User: The target is the thiol:disulfide interchange protein HelX from Rhodobacter capsulatus.

Target sequence: GYFAMQQNDPNAMPTALAGKEAPAVRLEPLGAEAPFTDADLRDGKIKLVNFWASWCAPCRVEHPNLIGLKQDGIEIMGVNWKDTPDQAQGFLAEMGSPYTRLGADPGNKMGLDWGVAGVPETFVVDGAGRILTRIAGPLTEDVITKKIDPLLAGTAD

Starting minibinder: PRRERERIFQDPEYRRLKKKAKRLAKRAAGLPPDAPDGDPGGYYGPMSPEAQRAFDEVMKEILRRFRQ

Structure prediction before any mutation:
């Protein structure tokens, strides 16, 4: 029926946005600072857009790797997805924040536009705001080495 | 920094701690220890407070040792 035709296989469309302009940034503040914007994705620098939540165990698994990427100078824009401000801020206060900029998507407005089905999901976005790749699931060591680092090196060389 | 990151990823203690964290996550999700590491079975749901605390202690140890 109609329901079955609307359930797209994630593996059949994991790169539906690849090579295209990132959809609109639609965020509320997380904490006192204003959220990042569409312009922040088009500033000439490659960056990661990472959808996460404090209640998400695999997001916690990837967290040290995200901290390491930030320490290496990689900009990471965090989208706090379907979470509460208190829980999100508590997590970052306890574990440290890997995020250059943040915003909240408690209602899944941005997640819907970006095709996010769950967390964590990470998009590699070039300096012109185009999505280079989408990674569903945690940024493991192998994923970073094999899928992220080559894209970052292509802009650093 | 890429070469240093790759060295950390291959460090035996780093790998041991990551394995411990993965086993804790699988146990919290009710999965066997040999389930695929990328299995999304529990990654959308919350852990119990006790499981989360144990998990977070391992993550903090990784951060302390490798991500100062």
């Amino acid at each position: 029926g109609y329901f079955a035709m609307q359930q797209n296989d994630p593996n059949a469309m994991p790169t539906a946005l690849a090579g295209k302009e990132a959809p609109a940034v639609r965020l509320e503040p997380l904490g006192a600072e204003a959220p990042f914007t569409d312009a922040d994705l088009r500033d000439g620098k490659i960056k990661l857009v990472n959808f996460w939540a404090s209640w998400c165990a695999p997001c916690r698994v990837e967290h040290p790797n995200l901290i390491g990427l930030k320490q290496d100078g990689i900009e990471i824009m965090g989208v706090n997805w379907k979470d509460t401000p208190d829980q999100a801020q508590g997590f970052l206060a306890e574990m440290g924040s890997p995020y250059t900029r943040l915003g909240a998507d408690p209602g899944n407005k941005m997640g819907l536009d970006w095709g996010v089905a769950g967390v964590p999901e990470t998009f590699v976005v070039d300096g012109a705001g185009r999505i280079l790749t989408r990674i569903a699931g945690p940024l493991t060591e192998d994923v970073i080495t094999k899928k992220i680092d080559p894209l970052l090196a292509g802009t650093a060389d | 920094p890429r070469r240093e990151r790759e060295r950390i990823f291959q460090d035996p203690e780093y790998r041991r701690l990551k394995k411990k964290a993965k086993r804790l996550a699988k146990r919290a999700a009710g999965l066997p220890p040999d389930a695929p590491d990328g299995d999304p079975g529990g990654y959308y749901g919350p852990m119990s407070p006790e499981a989360q605390r144990a998990f977070d202690e391992v993550m903090k140890e990784i951060l302390r040792r490798f991500r100062q």

Reply: Every structure and binding effect discussed here is a computational prediction, not a measurement.

User: The first candidate changes the binder at two places, F55I and K60D. What happens?

Reply: Computed binding goes up sharply, and this candidate becomes the reference, the design that later changes build on and are compared with. Both positions are in helix 3. The binder's F55 rests against target R60 and V61, whereas the smaller I55 only grazes them. D60 gives up a salt bridge to target E94 and puts a negative charge beside it. Elsewhere, binder A21 and A25 reach target V61 and A57, so perhaps losing the ring lets helix 2 settle closer, but this pair alone cannot assign the credit.

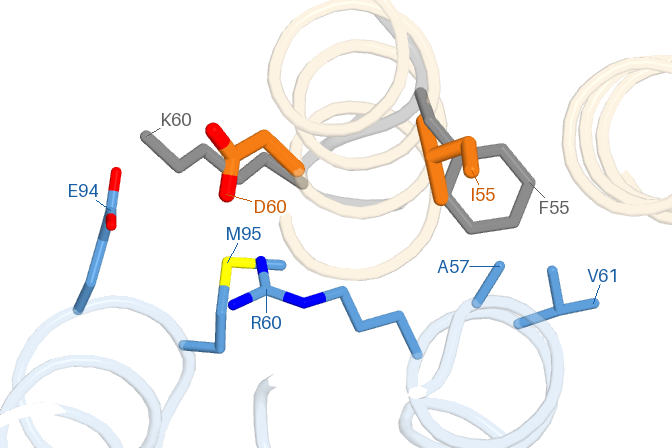
F55I and K60D near target A57, R60, V61, E94 and M95, with old side chains gray, new ones orange and target residues blue. Throughout, dashed lines are the polar contacts of just the one model drawn; only those that persist from model to model count as bonds in the text.

User: What about K18S?

Reply: It is expected to hurt badly, so the reference stays. In helix 2, the binder's K18 forms a hydrogen bond to the backbone of target V61 and a salt bridge to target E141. With serine, the binder cannot be placed reliably. The likely reason is that such a short side chain reaches neither partner.

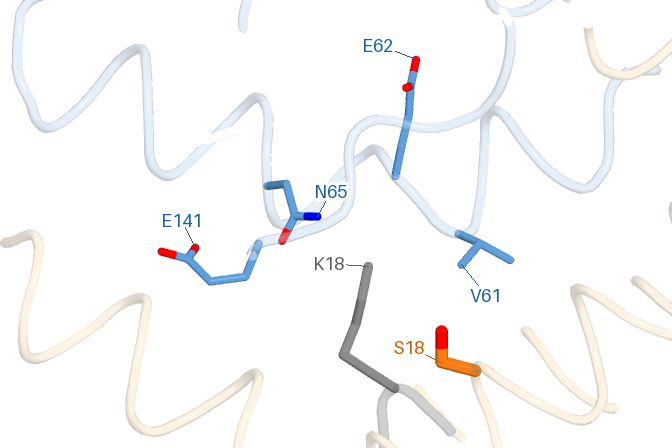
K18S with target V61, E62, N65 and E141.

User: And D60K, which puts the lysine back?

Reply: Computed binding goes up, making this the new reference. The binder's K60 again lies against target E94 and M95, and a salt bridge to E94 replaces the pairing of like charges, which probably explains the gain. This candidate differs from the start only by F55I, so the earlier improvement belongs to the isoleucine and comes despite the aspartate.

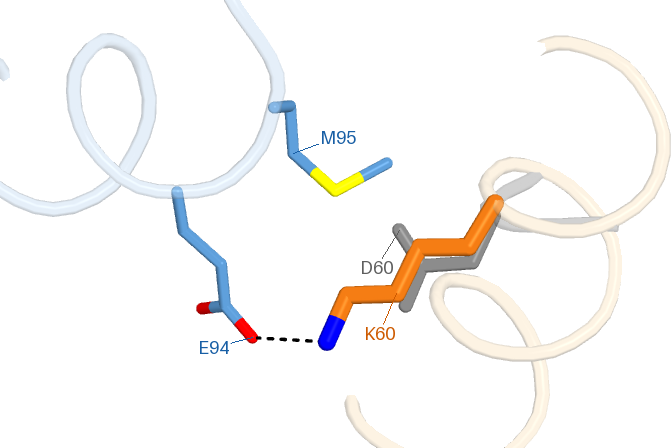
D60K beside target E94 and M95.

User: How does a candidate with R2Q and M59D fare?

Reply: Computed binding goes down steeply, and neither change is kept. In the reference, R2 in helix 1 pairs with target D149, while M59 in helix 3 nestles among target R60, V61, P64 and M95. The candidate's position on the target is uncertain. Putting a carboxylate into that largely nonpolar patch is plausibly costly, though the two changes are not separated here.

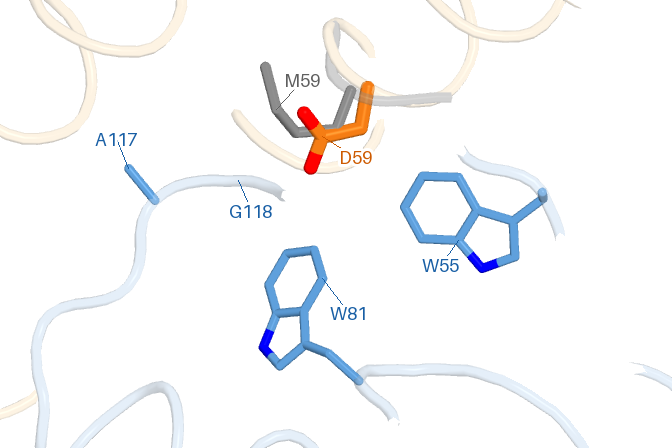
M59D, with the old binder laid onto the new pose, near target W55, W81, A117 and G118.

User: What does R2Y do alone?

Reply: It leaves computed binding about level, and the reference keeps R2. The tyrosine cannot form the salt bridge, but it still lies against target D149 and also touches target D72. That suggests a positive charge is optional at this position, with the ring's contacts possibly compensating.

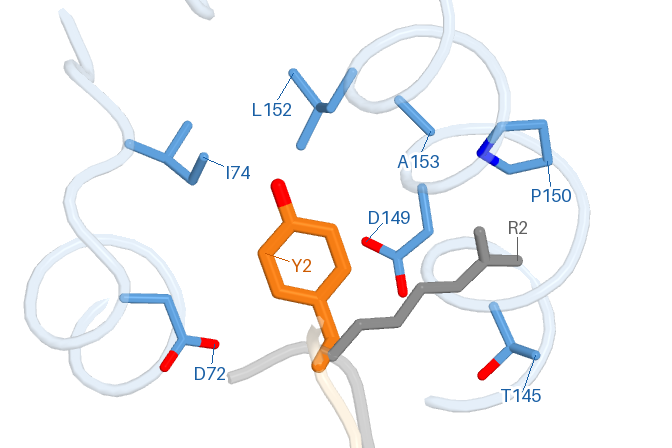
R2Y among target D72, D149, L152 and A153.

User: At the other end of the binder, what about R67S?

Reply: That change is expected to hurt and is not carried forward. From the tail after helix 3, the binder's R67 hydrogen-bonds to the backbone of target P64 and lies along target I67 and G68. Serine retains only the hydrogen bond from its own backbone to target Q71. The lost side-chain contacts probably matter, although binder R2 also loses its salt bridge in this model.

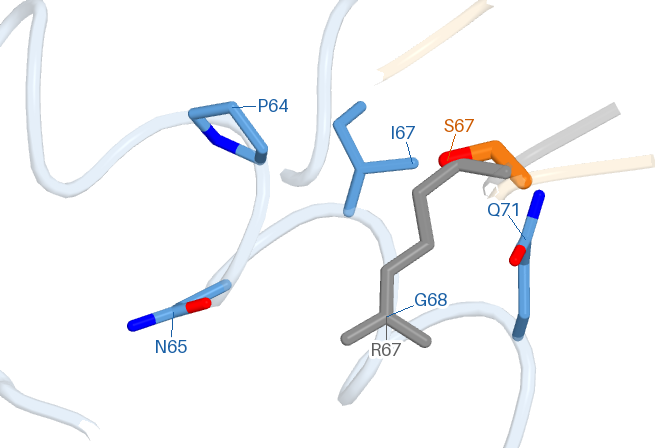
R67S with target P64, I67, G68 and Q71.

User: Suppose two methionines become leucines, M47L and M59L.

Reply: Computed binding hardly moves, so both methionines stay. In the binder's long loop, L47 touches target A57 just as M47 does, and L59 meets the same target R60, V61, P64 and M95 as M59. A nonpolar side chain of similar size seems to serve equally well at each site.

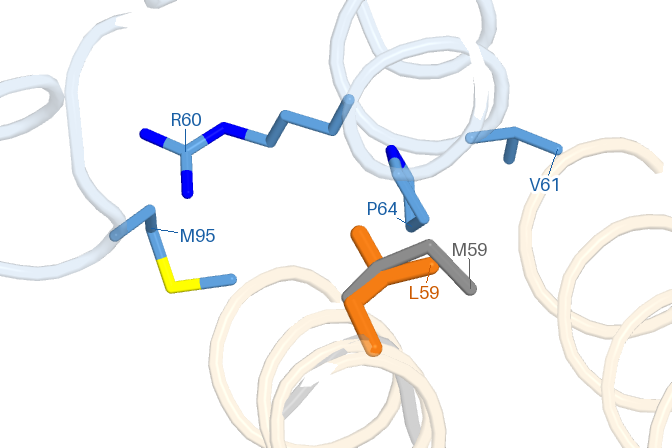
M59L among target R60, V61, P64 and M95.

User: What comes of P40G in that same loop?

Reply: No real difference in binding is predicted, and the reference stands. The binder's P40 has no consistent partner, while glycine brushes the target around V119 and G137. Binder G41 and G42 also gain backbone hydrogen bonds with the backbone of target V119. Ordering a more flexible loop may cost what those bonds provide, but the contacts alone do not explain the tie.

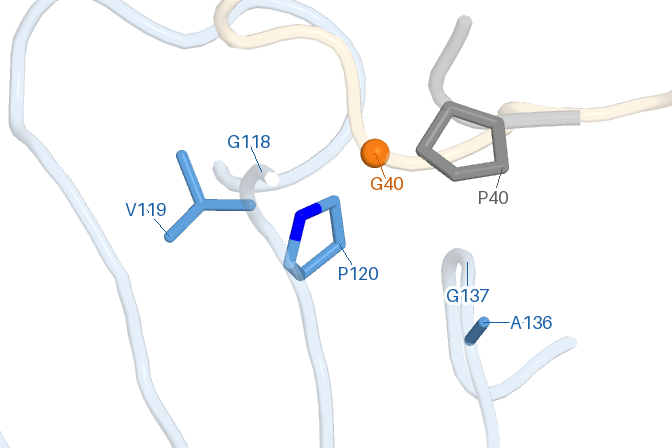
P40G near target G118, V119, P120, A136 and G137.

User: How about R2W together with A21Y?

Reply: The pair is expected to hurt a great deal and is set aside. The binder's W2 trades the salt bridge for contact with target D72, D149, L152 and A153. In helix 2, where A21 touches only target V61, Y21 spreads across target R60, V61 and P64 and hydrogen-bonds to the R60 backbone. The whole binder shifts, and its P1 and R5 lose contact with target D72 and L69. One or both rings may be too bulky for the original fit.

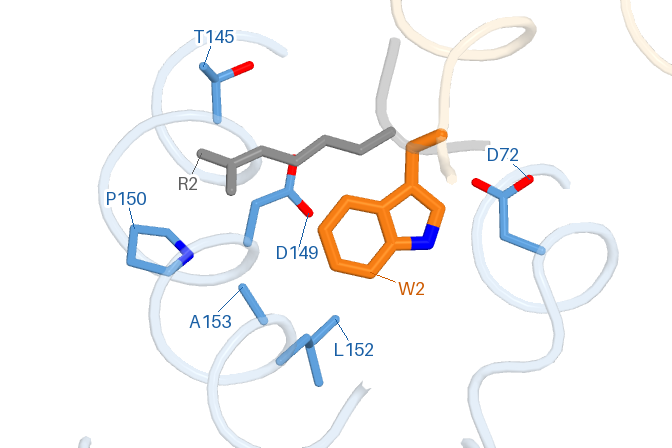
R2W with target D72, D149, L152 and A153.

User: What is the effect of F9Y?

Reply: Computed binding holds about steady, and F9 remains in the reference. This helix 1 phenylalanine sits against target N65, E141 and I144, while tyrosine keeps only E141. New contacts elsewhere, including a hydrogen bond from binder Y44 to target K82, may offset the loss.

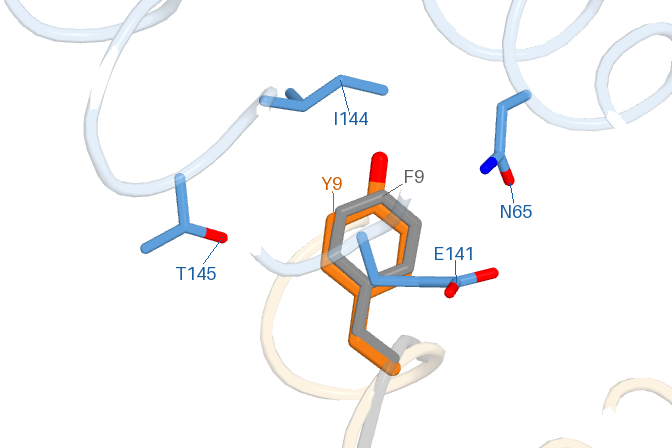
F9Y beside target N65, E141, I144 and T145.

User: And E6S, also in helix 1?

Reply: It is expected neither to help nor to hurt, so it is not adopted. The binder's E6 lies near the similarly charged target D149, and serine removes that charge without making a lasting contact of its own. The salt bridge from binder R2 to D149 disappears too, so any relief may be cancelled, or the repulsion may simply be weak.

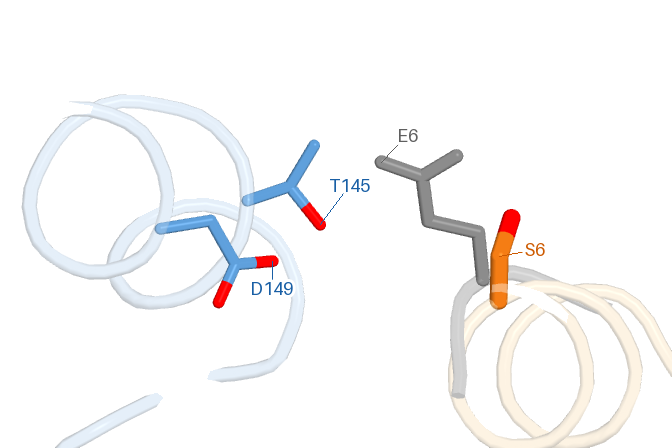
E6S near target T145 and D149.

User: What does the candidate with A21I show?

Reply: Computed binding goes up slightly, and it becomes the reference. Like alanine, the binder's I21 touches target V61, but it offers more nonpolar surface, which plausibly gives a snugger fit. Binder K22 now reaches V61 as well, and binder I55 and D56 settle against target R60, although binder M59 loses touch with V61.

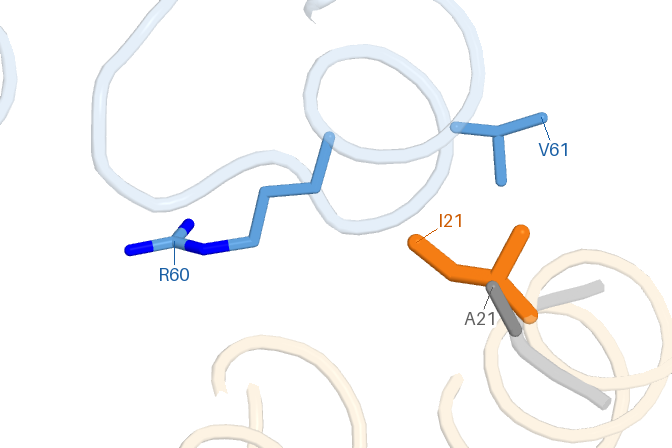
A21I beside target R60 and V61.

User: What about P46V?

Reply: Predicted binding is essentially unchanged, and the proline stays. In the binder's long loop, P46 only skims target W55, and valine finds no regular partner. Binder D39 and P40 pick up contacts nearby without evident benefit, so position 46 appears peripheral.

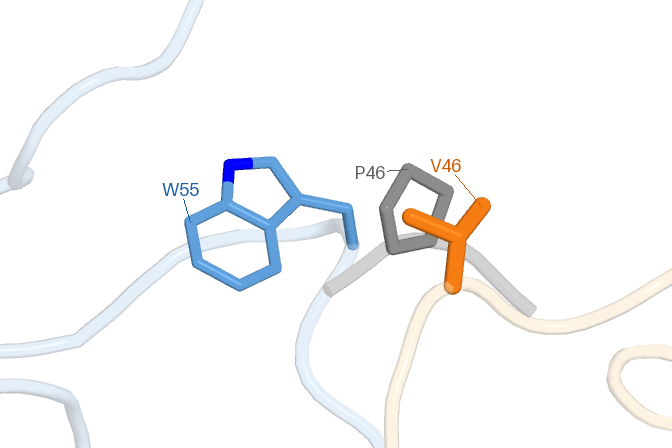
P46V with target W55.

User: How do F9K and D56Y work out together?

Reply: They send computed binding far down, leaving the reference as it is. F9K puts a charge where the binder's ring meets target N65, E141 and I144. D56Y removes a helix 3 salt bridge to target R60 and adds bulk near target M95. Either could be responsible, and the modelled complex is too uncertain to show what the new side chains do.

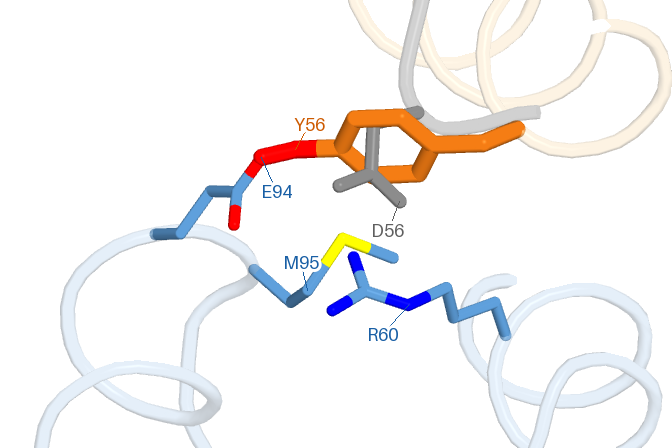
D56Y near target R60, E94 and M95.

User: Returning to position 18, what happens with K18Y?

Reply: Computed binding comes out about the same, so K18 is retained. Tyrosine loses the salt bridge to target E141 but still touches that residue and preserves the hydrogen bond to the backbone of target V61. It also hydrogen-bonds to target N65 and meets target T140. Taken with K18S, this suggests that reach and hydrogen bonding matter more here than charge.

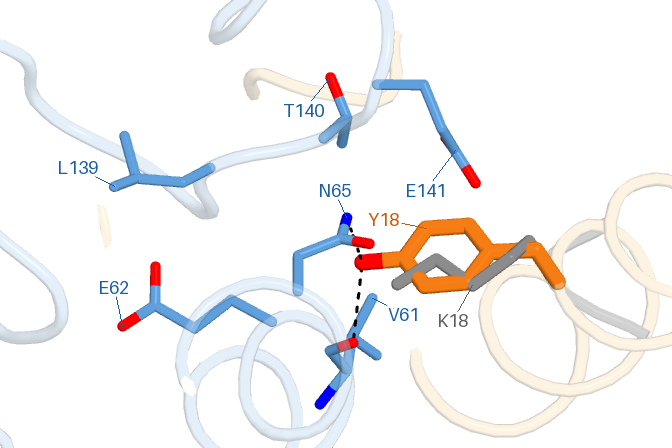
K18Y among target V61, N65, T140 and E141.

User: And F9L combined with I55D?

Reply: This combination is expected to hurt severely, and neither change goes forward. Leucine replaces the binder's ring beside target N65, E141 and I144, while aspartate replaces the isoleucine lying against target R60. No dependable arrangement of the complex emerges. Despite the nearby arginine, position 55 may need a nonpolar side chain, but F9L could also account for the loss.

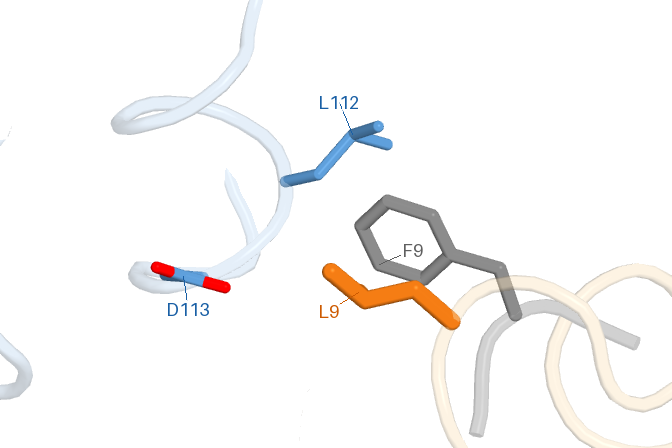
F9L, with the old binder laid onto the new pose, near target L112 and D113.

User: What does R2E do?

Reply: Computed binding goes down by a wide margin, and the reference keeps its arginine. The change puts an acid where the binder has a salt bridge to target D149, and the binder's placement becomes unreliable. Since neutral tyrosine is tolerated here, repulsion from target D149, and perhaps D72, is a likelier cause than the missing salt bridge alone.

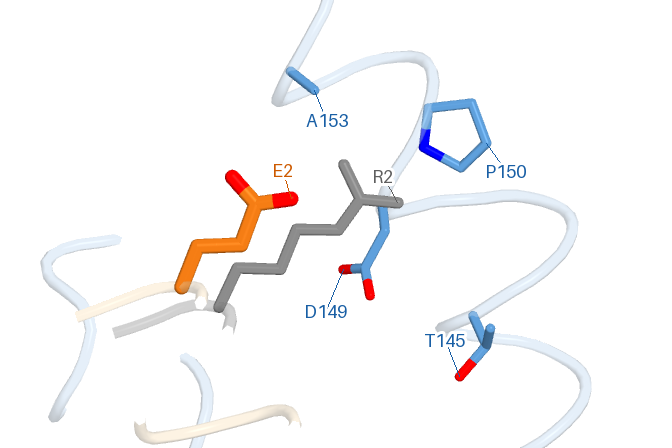
R2E with target T145, D149, P150 and A153.

User: What about M59L by itself?

Reply: It makes little difference to computed binding and is not taken up. The binder's L59 touches target R60, H63, P64, F91 and M95, the same set as M59 in the current reference. This agrees with the double leucine candidate: the patch seems to accept either nonpolar residue.

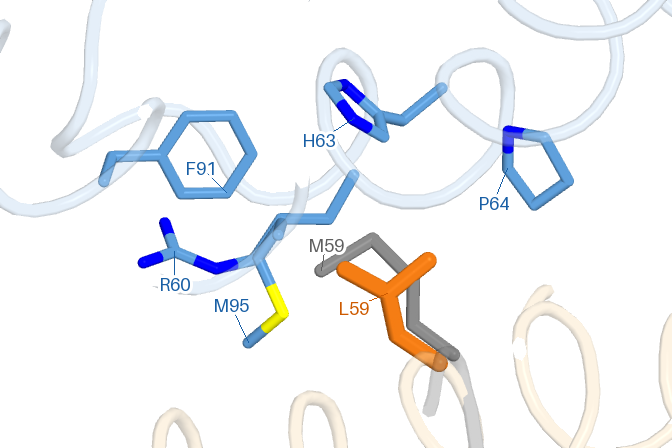
M59L among target R60, H63, P64, F91 and M95.

User: Which design comes out best overall, and what does this target want from a binder?

Reply: The best is the current reference, carrying F55I and A21I. Its computed binding is far above that of the start, mostly through F55I.

Its sequence is: PRRERERIFQDPEYRRLKKKIKRLAKRAAGLPPDAPDGDPGGYYGPMSPEAQRAIDEVMKEILRRFRQ

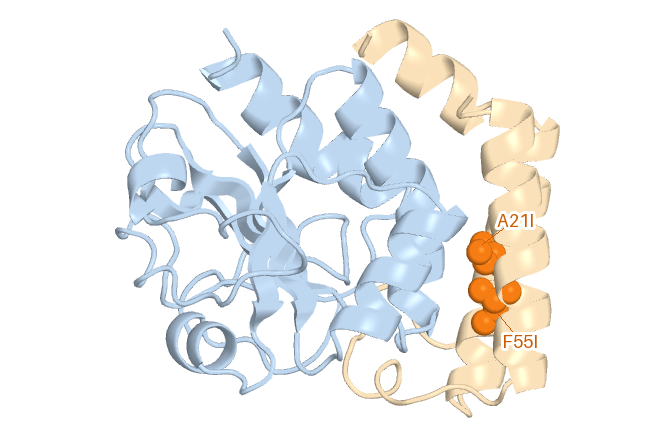
The whole final complex, with the target pale blue, the binder pale orange and the side chains changed by F55I and A21I as orange spheres.

The predictions favor medium-sized nonpolar side chains against the target surface formed by R60, V61, P64 and M95: isoleucine at binder position 55, methionine or leucine at 59 and, by a slight margin, isoleucine at 21. Binder I62 and L63 extend that contact, though neither is varied.

Around this core, they favor long side chains that can hydrogen-bond to the target's backbone, with lysine or tyrosine at binder position 18 and arginine at 67. Lysine at binder position 60 complements target E94. Binder position 2 accepts arginine or tyrosine beside target D149, and position 9 accepts phenylalanine or tyrosine. The changes at binder positions 6, 40, 46 and 47 make little predicted difference.

The predictions argue against acids at binder positions 2 and 60, and against shortening 18 or 67 to serine. Aspartate at 55 or 59, tyrosine at 21 or 56, glutamine or tryptophan at 2, and lysine or leucine at 9 also call for caution, but each appears only alongside another change, so its own cost remains uncertain.